# Fitting a minibinder to uridylate kinase

The surface that this binder covers on bacterial uridylate kinase combines a largely hydrophobic helix face with neighbouring loops, which offer polar side chains and exposed backbone.

Target sequence: MKRVLLKLSGEALMCKDTNLSIKQEMLDHFATEVKDAHSMGVQIALVVGAGNIIRGKTFAGANEETRIEGDYMGMLATIINSMALRSKMQSHGLDVRLQSALSMDQVAQLYIRDKALSGLEEGKILIFAGGTGNPFFTTDTAAALRASEINADALLKGTNVDGVYDKDPNEHADSKLIKEASFLDVINKELQVMDATAITMCKDQNIPIRVFNIHEPGNLRKVLAGEQLGTTISAAGAS

The 66-residue helical minibinder starts as: GKTPKQIAKKYAKEVTDAETNEEAMKKVLSKLSGLSLNQKIQIMAFALIKLVSLRNGFDFDFDFDD

In silico complex, binder last:
Amino acid sequence: MKRVLLKLSGEALMCKDTNLSIKQEMLDHFATEVKDAHSMGVQIALVVGAGNIIRGKTFAGANEETRIEGDYMGMLATIINSMALRSKMQSHGLDVRLQSALSMDQVAQLYIRDKALSGLEEGKILIFAGGTGNPFFTTDTAAALRASEINADALLKGTNVDGVYDKDPNEHADSKLIKEASFLDVINKELQVMDATAITMCKDQNIPIRVFNIHEPGNLRKVLAGEQLGTTISAAGAS
Amino acid sequence: GKTPKQIAKKYAKEVTDAETNEEAMKKVLSKLSGLSLNQKIQIMAFALIKLVSLRNGFDFDFDFDD
């Protein structure tokens, strides 16, 4: 793979034990993984979610204005997570460009596709923040949109489980890791990967999705090296 | 008058004792009644940065007092 977009959940940054929204050890882990992957010559862009800072269910109310304000709060929270990740990556020696779909010139460059592309070609790490810049979309949909715009070879979803299972592995001892699935299989079987909008966008742009355990050291490098760990979602599906 | 950053800094400090970020930010938002969505977004952005900084002890290298 020459160019990838890596999506991380906001919850991946938190510490449940100390109730801290952003844990330095988790930032260090992801900076290390990205640095190792970048050393292979792969162009890397990132999107990080917001759930460690703002949870939509807790903020959402009954009326449309409260929903829209909550969605903007979630998009703003992705900027905060992205600032923290940029700072940690810079401390590891990476050259990072942070772009935001929401105008916040004091902390981020406005998202401009051509500047993102030139940054990737120059060997910069790109972090895309602010979601899509519009309410009603998830950070997974934002990741799919950005991956399409930069012509990524794959959308990588880094999770805390080994991939997509046919049923919840925490509740079912007989659950099986799905190694390969088609986009239509994911939609029709309602597999828990991403929201349907994100999956449909990747399907329409023919961008394969790789779901793997990013918390296991070295897994990002292994995926980029062509190892078949985790789940691959593509137009072909199971071969 | 006060800038969005100055307003945000004040309100974020007034709500640091809320149990969650969501509770704190709802209180900030209630103080912005009558403002446009765009004005609210600007103040909310700076307030959320300040609140997360205070709660995590994290310095985002962001100046609220320029």
């Amino acid at each position: 793979m020459k160019r990838v977009l890596l999506k991380l959940s906001g919850e991946a940054l938190m510490c449940k034990d100390t109730n801290l929204s952003i844990k330095q050890e988790m930032l260090d882990h992801f900076a290390t993984e990205v640095k190792d992957a970048h050393s292979m010559g792969v162009q890397i862009a990132l999107v990080v979610g917001a759930g460690n800072i703002i949870r939509g269910k807790t903020f959402a109310g009954a009326n449309e204005e409260t929903r829209i304000e909550g969605d903007y709060m979630g998009m703003l929270a992705t900027i905060i997570n992205s600032m923290a990740l940029r700072s940690k990556m810079q401390s590891h020696g990476l050259d990072v460009r942070l772009q935001s779909a929401l105008s916040m010139d004091q902390v981020a460059q406005l998202y401009i596709r051509d500047k993102a592309l030139s940054g990737l070609e120059e060997g910069k790490i790109l972090i895309f923040a602010g979601g899509t810049g519009n309410p009603f979309f998830t950070t997974d949909t934002a990741a799919a949109l950005r991956a399409s715009e930069i012509n990524a070879d794959a959308l990588l979803k880094g999770t805390n489980v080994d991939g997509v299972y046919d049923k919840d592995p925490n509740e079912h001892a007989d659950s099986k890791l799905i190694k390969e699935a088609s986009f239509l299989d994911v939609i029709n079987k309602e597999l828990q990967v991403m929201d349907a909008t994100a999956i449909t966008m990747c399907k329409d742009q023919n961008i394969p999705i790789r779901v793997f355990n990013i918390h296991e050291p070295g897994n990002l490098r292994k995926v980029l090296a062509g190892e078949q760990l985790g789940t691959t979602i593509s137009a072909a599906g199971a071969s | 008058g006060k800038t969005p950053k100055q307003i945000a800094k004040k309100y974020a400090k007034e709500v640091t004792d809320a149990e969650t970020n969501e509770e704190a930010m709802k209180k900030v938002l209630s103080k912005l009644s009558g403002l446009s969505l765009n004005q609210k977004i600007q103040i909310m952005a700076f307030a959320l940065i300040k609140l997360v900084s205070l709660r995590n002890g994290f310095d985002f290298d962001f100046d609220f007092d320029d």

All structures and effects on binding here are computed judgements of a modelled interface, with nothing measured. Each variant edits the binder and is compared with the running best, initially the starting design.

## The central helix and its flanks

What does K5M+F46L+R55V do?

Prediction: The variant is far less likely to bind, by the model, and has no reliable placement. Originally, binder K5 hydrogen-bonds to target Q106, binder F46 rests against that same residue, and binder R55 grazes target L20. Disturbing the glutamine's partners may matter, but the edits cannot be separated.

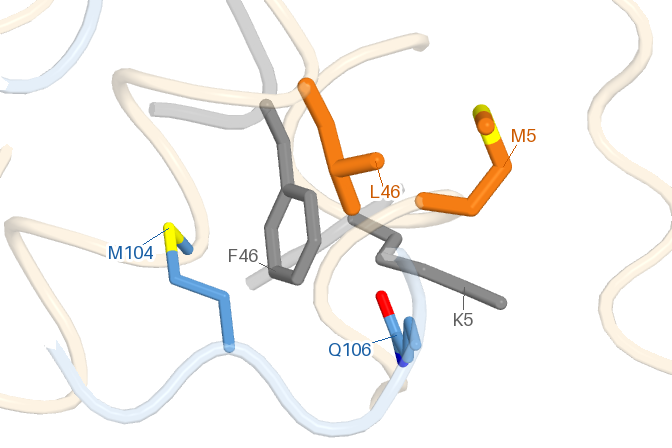
F46L and K5M near target M104 and Q106, with old side chains gray, new ones orange and target residues blue. Only one of the repeated predictions is pictured each time, with dashes for its possible hydrogen bonds; a bond that most other predictions lack is treated as absent in the text.

How does V52S, in the binder's third helix, fare?

Prediction: It is expected to diminish binding greatly. Valine sits against target I53 and I80, whereas serine only brushes I80. A small hydroxyl group probably suits these oily neighbours poorly.

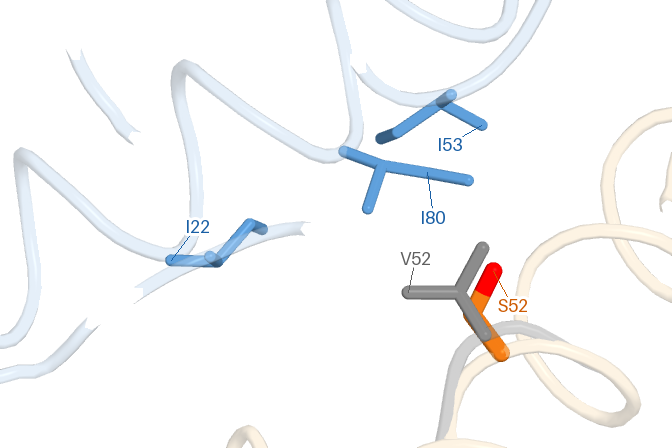
V52S beside target I22, I53 and I80.

What about L48F, one helical turn earlier?

Prediction: Binding becomes far less likely, by the model. Leucine nestles among target I53, I54, M73, L76, A77 and I80, but with phenylalanine no dependable complex emerges. The rigid ring may be the wrong shape for this enclosed site.

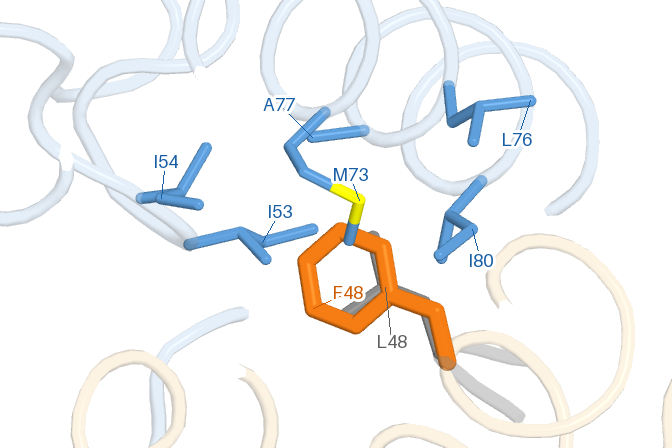
L48F among target I53, M73, L76 and I80.

What follows from N21I+M44V+V52F?

Prediction: Together they are expected to diminish binding sharply. Binder I21 touches target I53 but lacks asparagine's hydrogen bond to its backbone. Binder V44 and F52 newly reach target L76 and I22 respectively, while binder L48 loses target I53, I54 and L76. The added contacts may come at the expense of the central fit.

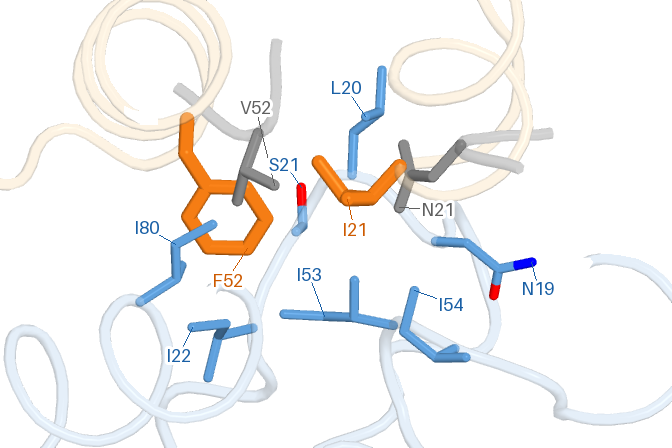
V52F and N21I near target I22, I53 and I80.

## The second helix and the interface rim

How does the binder respond to M25L+L29K+F46H?

Prediction: By the model, it is much less likely to bind, and its position becomes uncertain. The original side chains lie against target M73, E69 and Q106 respectively. Lysine could in principle pair with the glutamate, but no benefit shows in this combination.

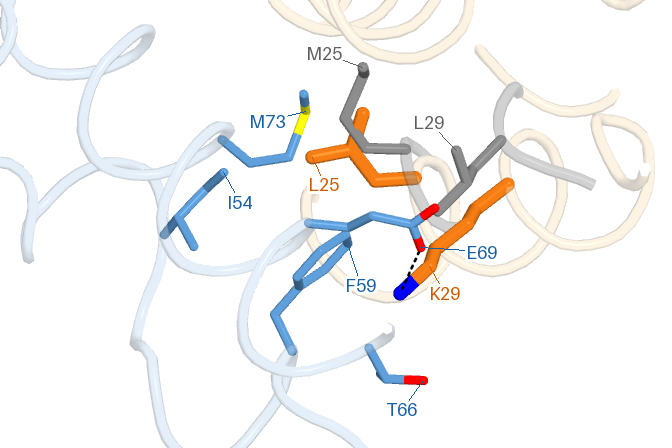
L29K and M25L near target F59, E69 and M73.

What does L29Y do alone?

Prediction: It is expected to diminish binding. Tyrosine adds contact with target F59 and T66 and hydrogen-bonds to target E69. However, binder K40 loses its salt bridge to that glutamate, and binder L48 loses target I54 and L76. These losses may outweigh the local gains.

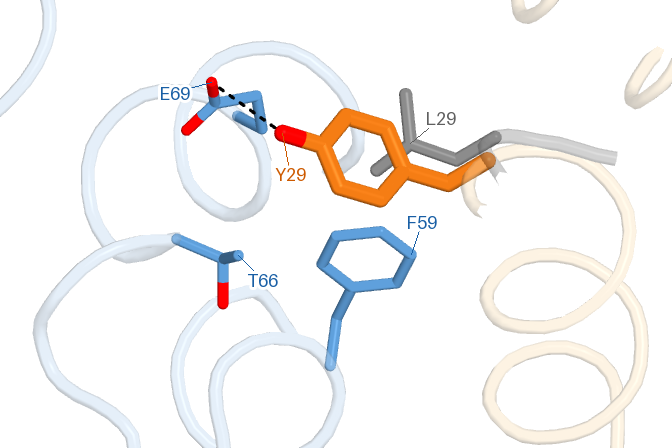
L29Y beside target F59, T66 and E69.

What comes of N38Q, early in the third helix?

Prediction: This variant is more likely to bind, by the model, and becomes the running best. Neither amide holds a steady contact with the target here. Binder M44 gains contact with target L76, but the contacts do not clearly explain the improvement.

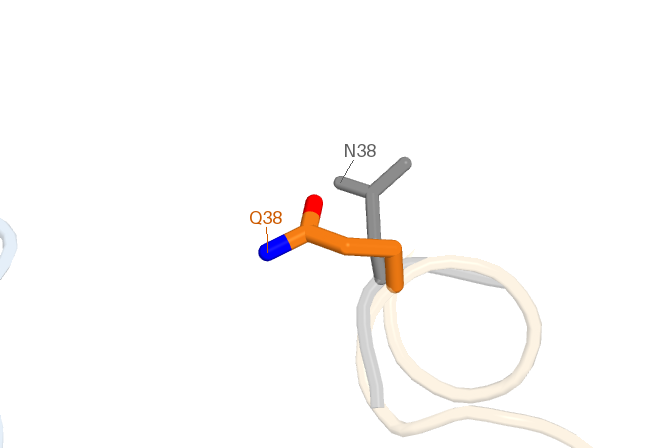
N38Q, with no target residue close enough to draw.

With Q38 in the binder, how does N21Y compare?

Prediction: Modelled binding is about unchanged, so the edit is left out. Tyrosine gives up the hydrogen bond to target I53's backbone, forms one to target S21 and leans on both residues, apparently an even trade.

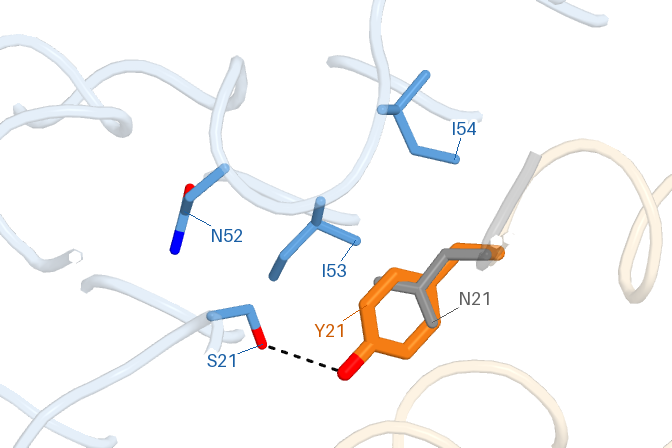
N21Y near target S21, N52 and I53.

And N56Y, at the far end of the third helix?

Prediction: The edit is expected to diminish binding severely. Asparagine touches target L20 and hydrogen-bonds to the backbone of target S21 and I22. Tyrosine engages only S21, suggesting that the short amide better matches this loop's backbone.

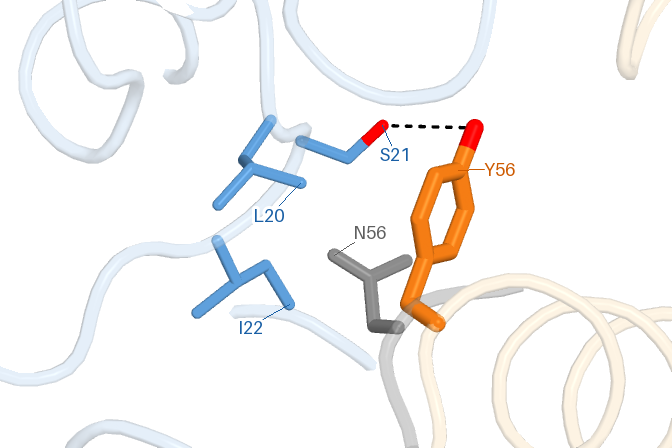
N56Y beside target L20, S21 and I22.

What is the effect of E22D+K26R+L29N?

Prediction: The design is less likely to bind, by the model. Binder D22 adds hydrogen bonds to target T58 and F59, and binder R26 keeps lysine's contacts. Binder N29 swaps packing against target E69 and M73 for a hydrogen bond to E69. Lost nonpolar contact is a plausible cost, though no edit is isolated.

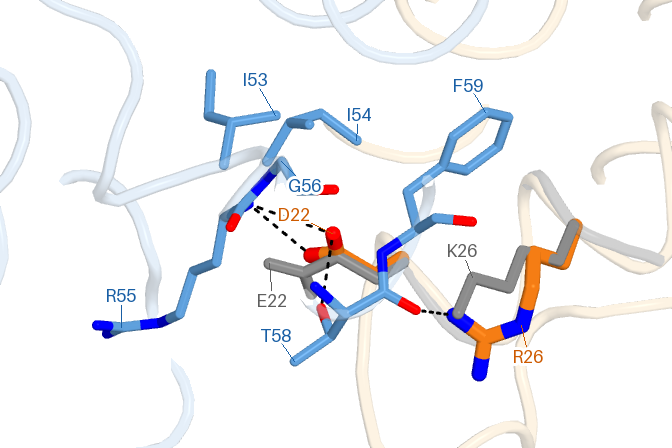
E22D and K26R near target R55, T58 and F59.

## The target's helix face and adjoining loops

What happens with A45L, in the middle of the third helix?

Prediction: It is expected to boost binding, and it joins N38Q in the running best. Alanine touches target L76 and M104, and leucine keeps both while extending to target I79 and I80. The larger side chain probably fills hydrophobic space that alanine leaves open.

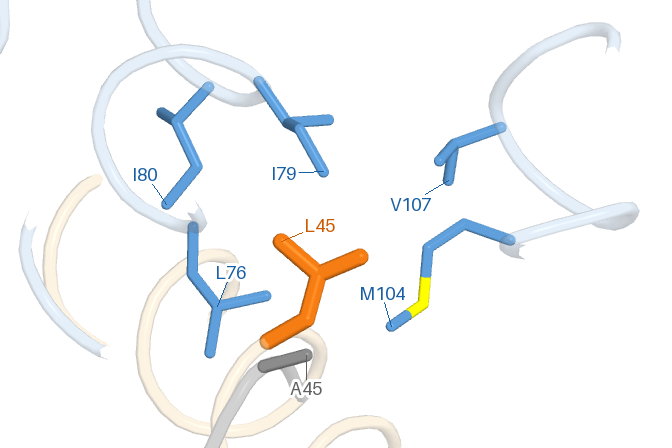
A45L among target L76, I79, I80 and M104.

Where does E22D+S33K+M44S lead?

Prediction: Binding is more likely, by the model, and all three edits carry forward. Binder D22 adds contact with target R55 and a hydrogen bond to the backbone of target G56. Binder S44 keeps target M73 but loses L76, and binder K33 has no lasting target partner. A closer fit to the loop may help, but E22D also appears in a losing combination, so credit stays with the set.

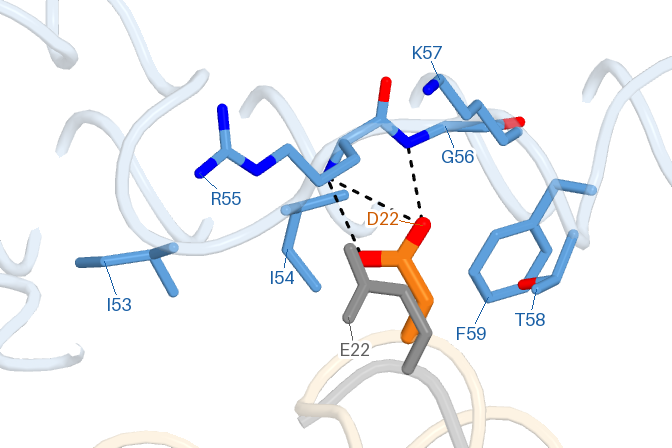
E22D beside target R55, G56, T58 and F59.

What does L48P do to this design?

Prediction: It is expected to diminish binding drastically, with no convincing bound arrangement. Leucine contacts target I53, I54, L76, A77 and I80. Proline has less reach and tends to disrupt helices. Taken with L48F, this suggests that the site needs leucine's particular shape.

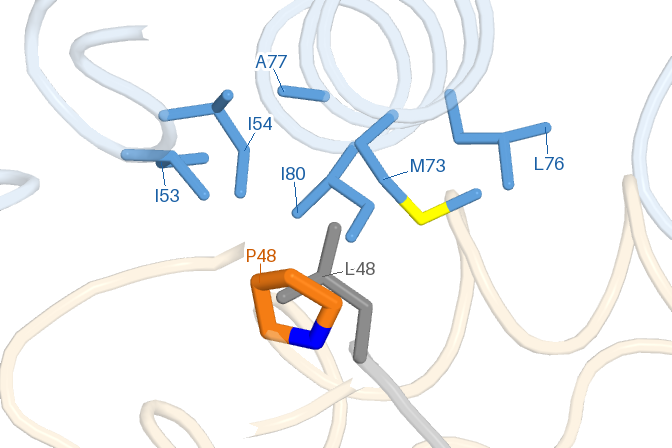
L48P laid onto the earlier design's pose, near target I53, A77 and I80.

How does L29E fare?

Prediction: By the model, the variant is far less likely to bind and cannot be placed with confidence. Leucine lies against target F59, E69 and M73. Glutamate may repel target E69, but every substitution here adds polarity and accompanies a decline, suggesting a broader preference for nonpolar packing.

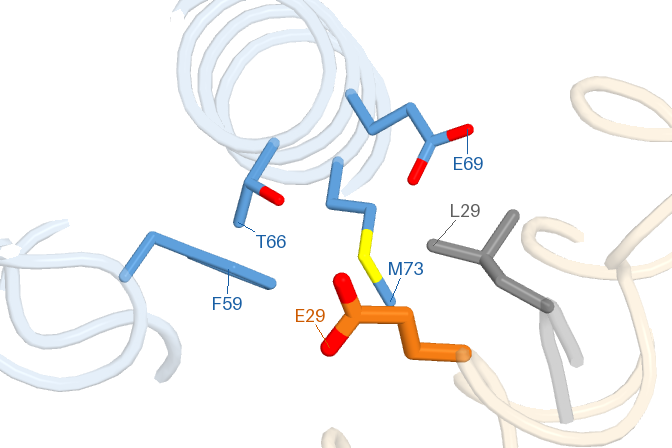
L29E near target F59, E69 and M73.

## Around the edges of the interface

What results from K5L+S44M+N56Y?

Prediction: These edits are expected to diminish binding greatly, leaving the complex unresolved. Beforehand, binder K5 only skims target Q106, binder S44 touches target M73, and binder N56 bonds to the backbone of target S21 and I22. N56Y is the leading suspect, given its earlier result alone.

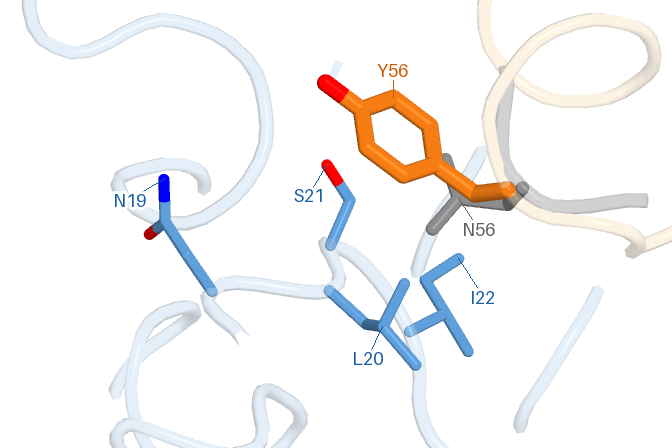
N56Y near target N19, L20, S21 and I22.

What about N21Y+I41L+D66Q?

Prediction: The combination is more likely to bind, by the model, and becomes the running best. Binder Y21 again hydrogen-bonds to target S21, with which binder N56 also gains a bond. Binder L41 keeps target Y72 but loses M104, while binder Q66 makes no steady contact. N21Y was neutral alone in an earlier design, so the source of the gain is uncertain.

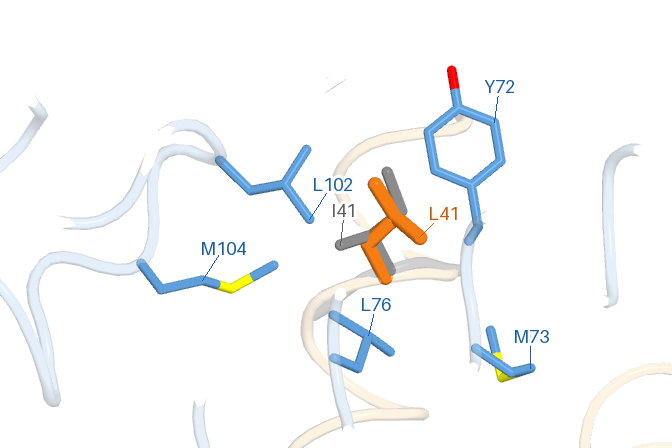
I41L beside target Y72, L76 and M104.

How does T3S+K26L+S53G compare?

Prediction: It is about as likely to bind, by the model, so the running best stands. Binder L26 stays against target F59 but loses lysine's hydrogen bond to the backbone of target T58. The other edited positions have no stable target contacts, so that bond may be dispensable.

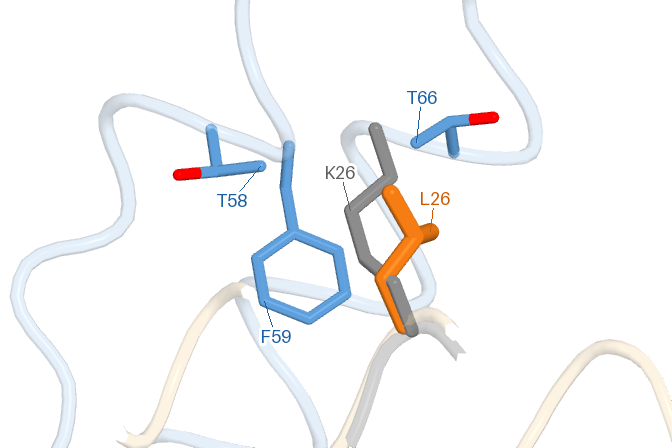
K26L near target T58, F59 and T66.

## The whole interface

The overall best carries N21Y+E22D+S33K+N38Q+I41L+M44S+A45L+D66Q. By the model, it is far more likely to bind than the starting design, and its interface is confidently predicted.

Final sequence: GKTPKQIAKKYAKEVTDAETYDEAMKKVLSKLKGLSLQQKLQISLFALIKLVSLRNGFDFDFDFDQ

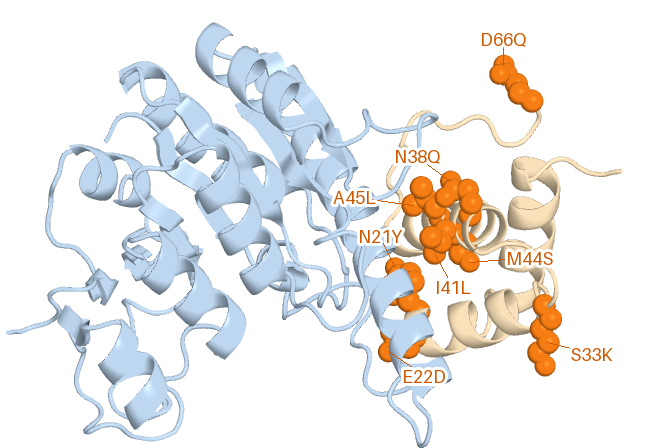
The final complex, with the target pale blue, the binder pale orange and side chains that differ from the start as orange spheres.

The predictions favor an aliphatic core of binder L45, L48, I49 and V52, covering target I53 and the helix face around I80. Leucine improves on alanine at binder position 45, whereas binder position 48 prefers leucine to a larger ring. Binder L29 supplies nonpolar packing against target F59, E69 and M73. Binder F58, F60 and F62 extend the hydrophobic cover, though no variant tests them.

At the rim, the predictions favor polar groups that meet the target's loops, most clearly binder N56 against the backbone of target S21 and I22. In the final model, binder D22 also bonds to the backbone of target R55 and G56, binder Q38 to that of target S103, and binder Y21 to target S21.

The modelled results argue against phenylalanine or proline at binder position 48, serine at 52, tyrosine at 56, and polar or charged replacements at 29. They also suggest judging each new contact alongside what the rest of the interface gives up.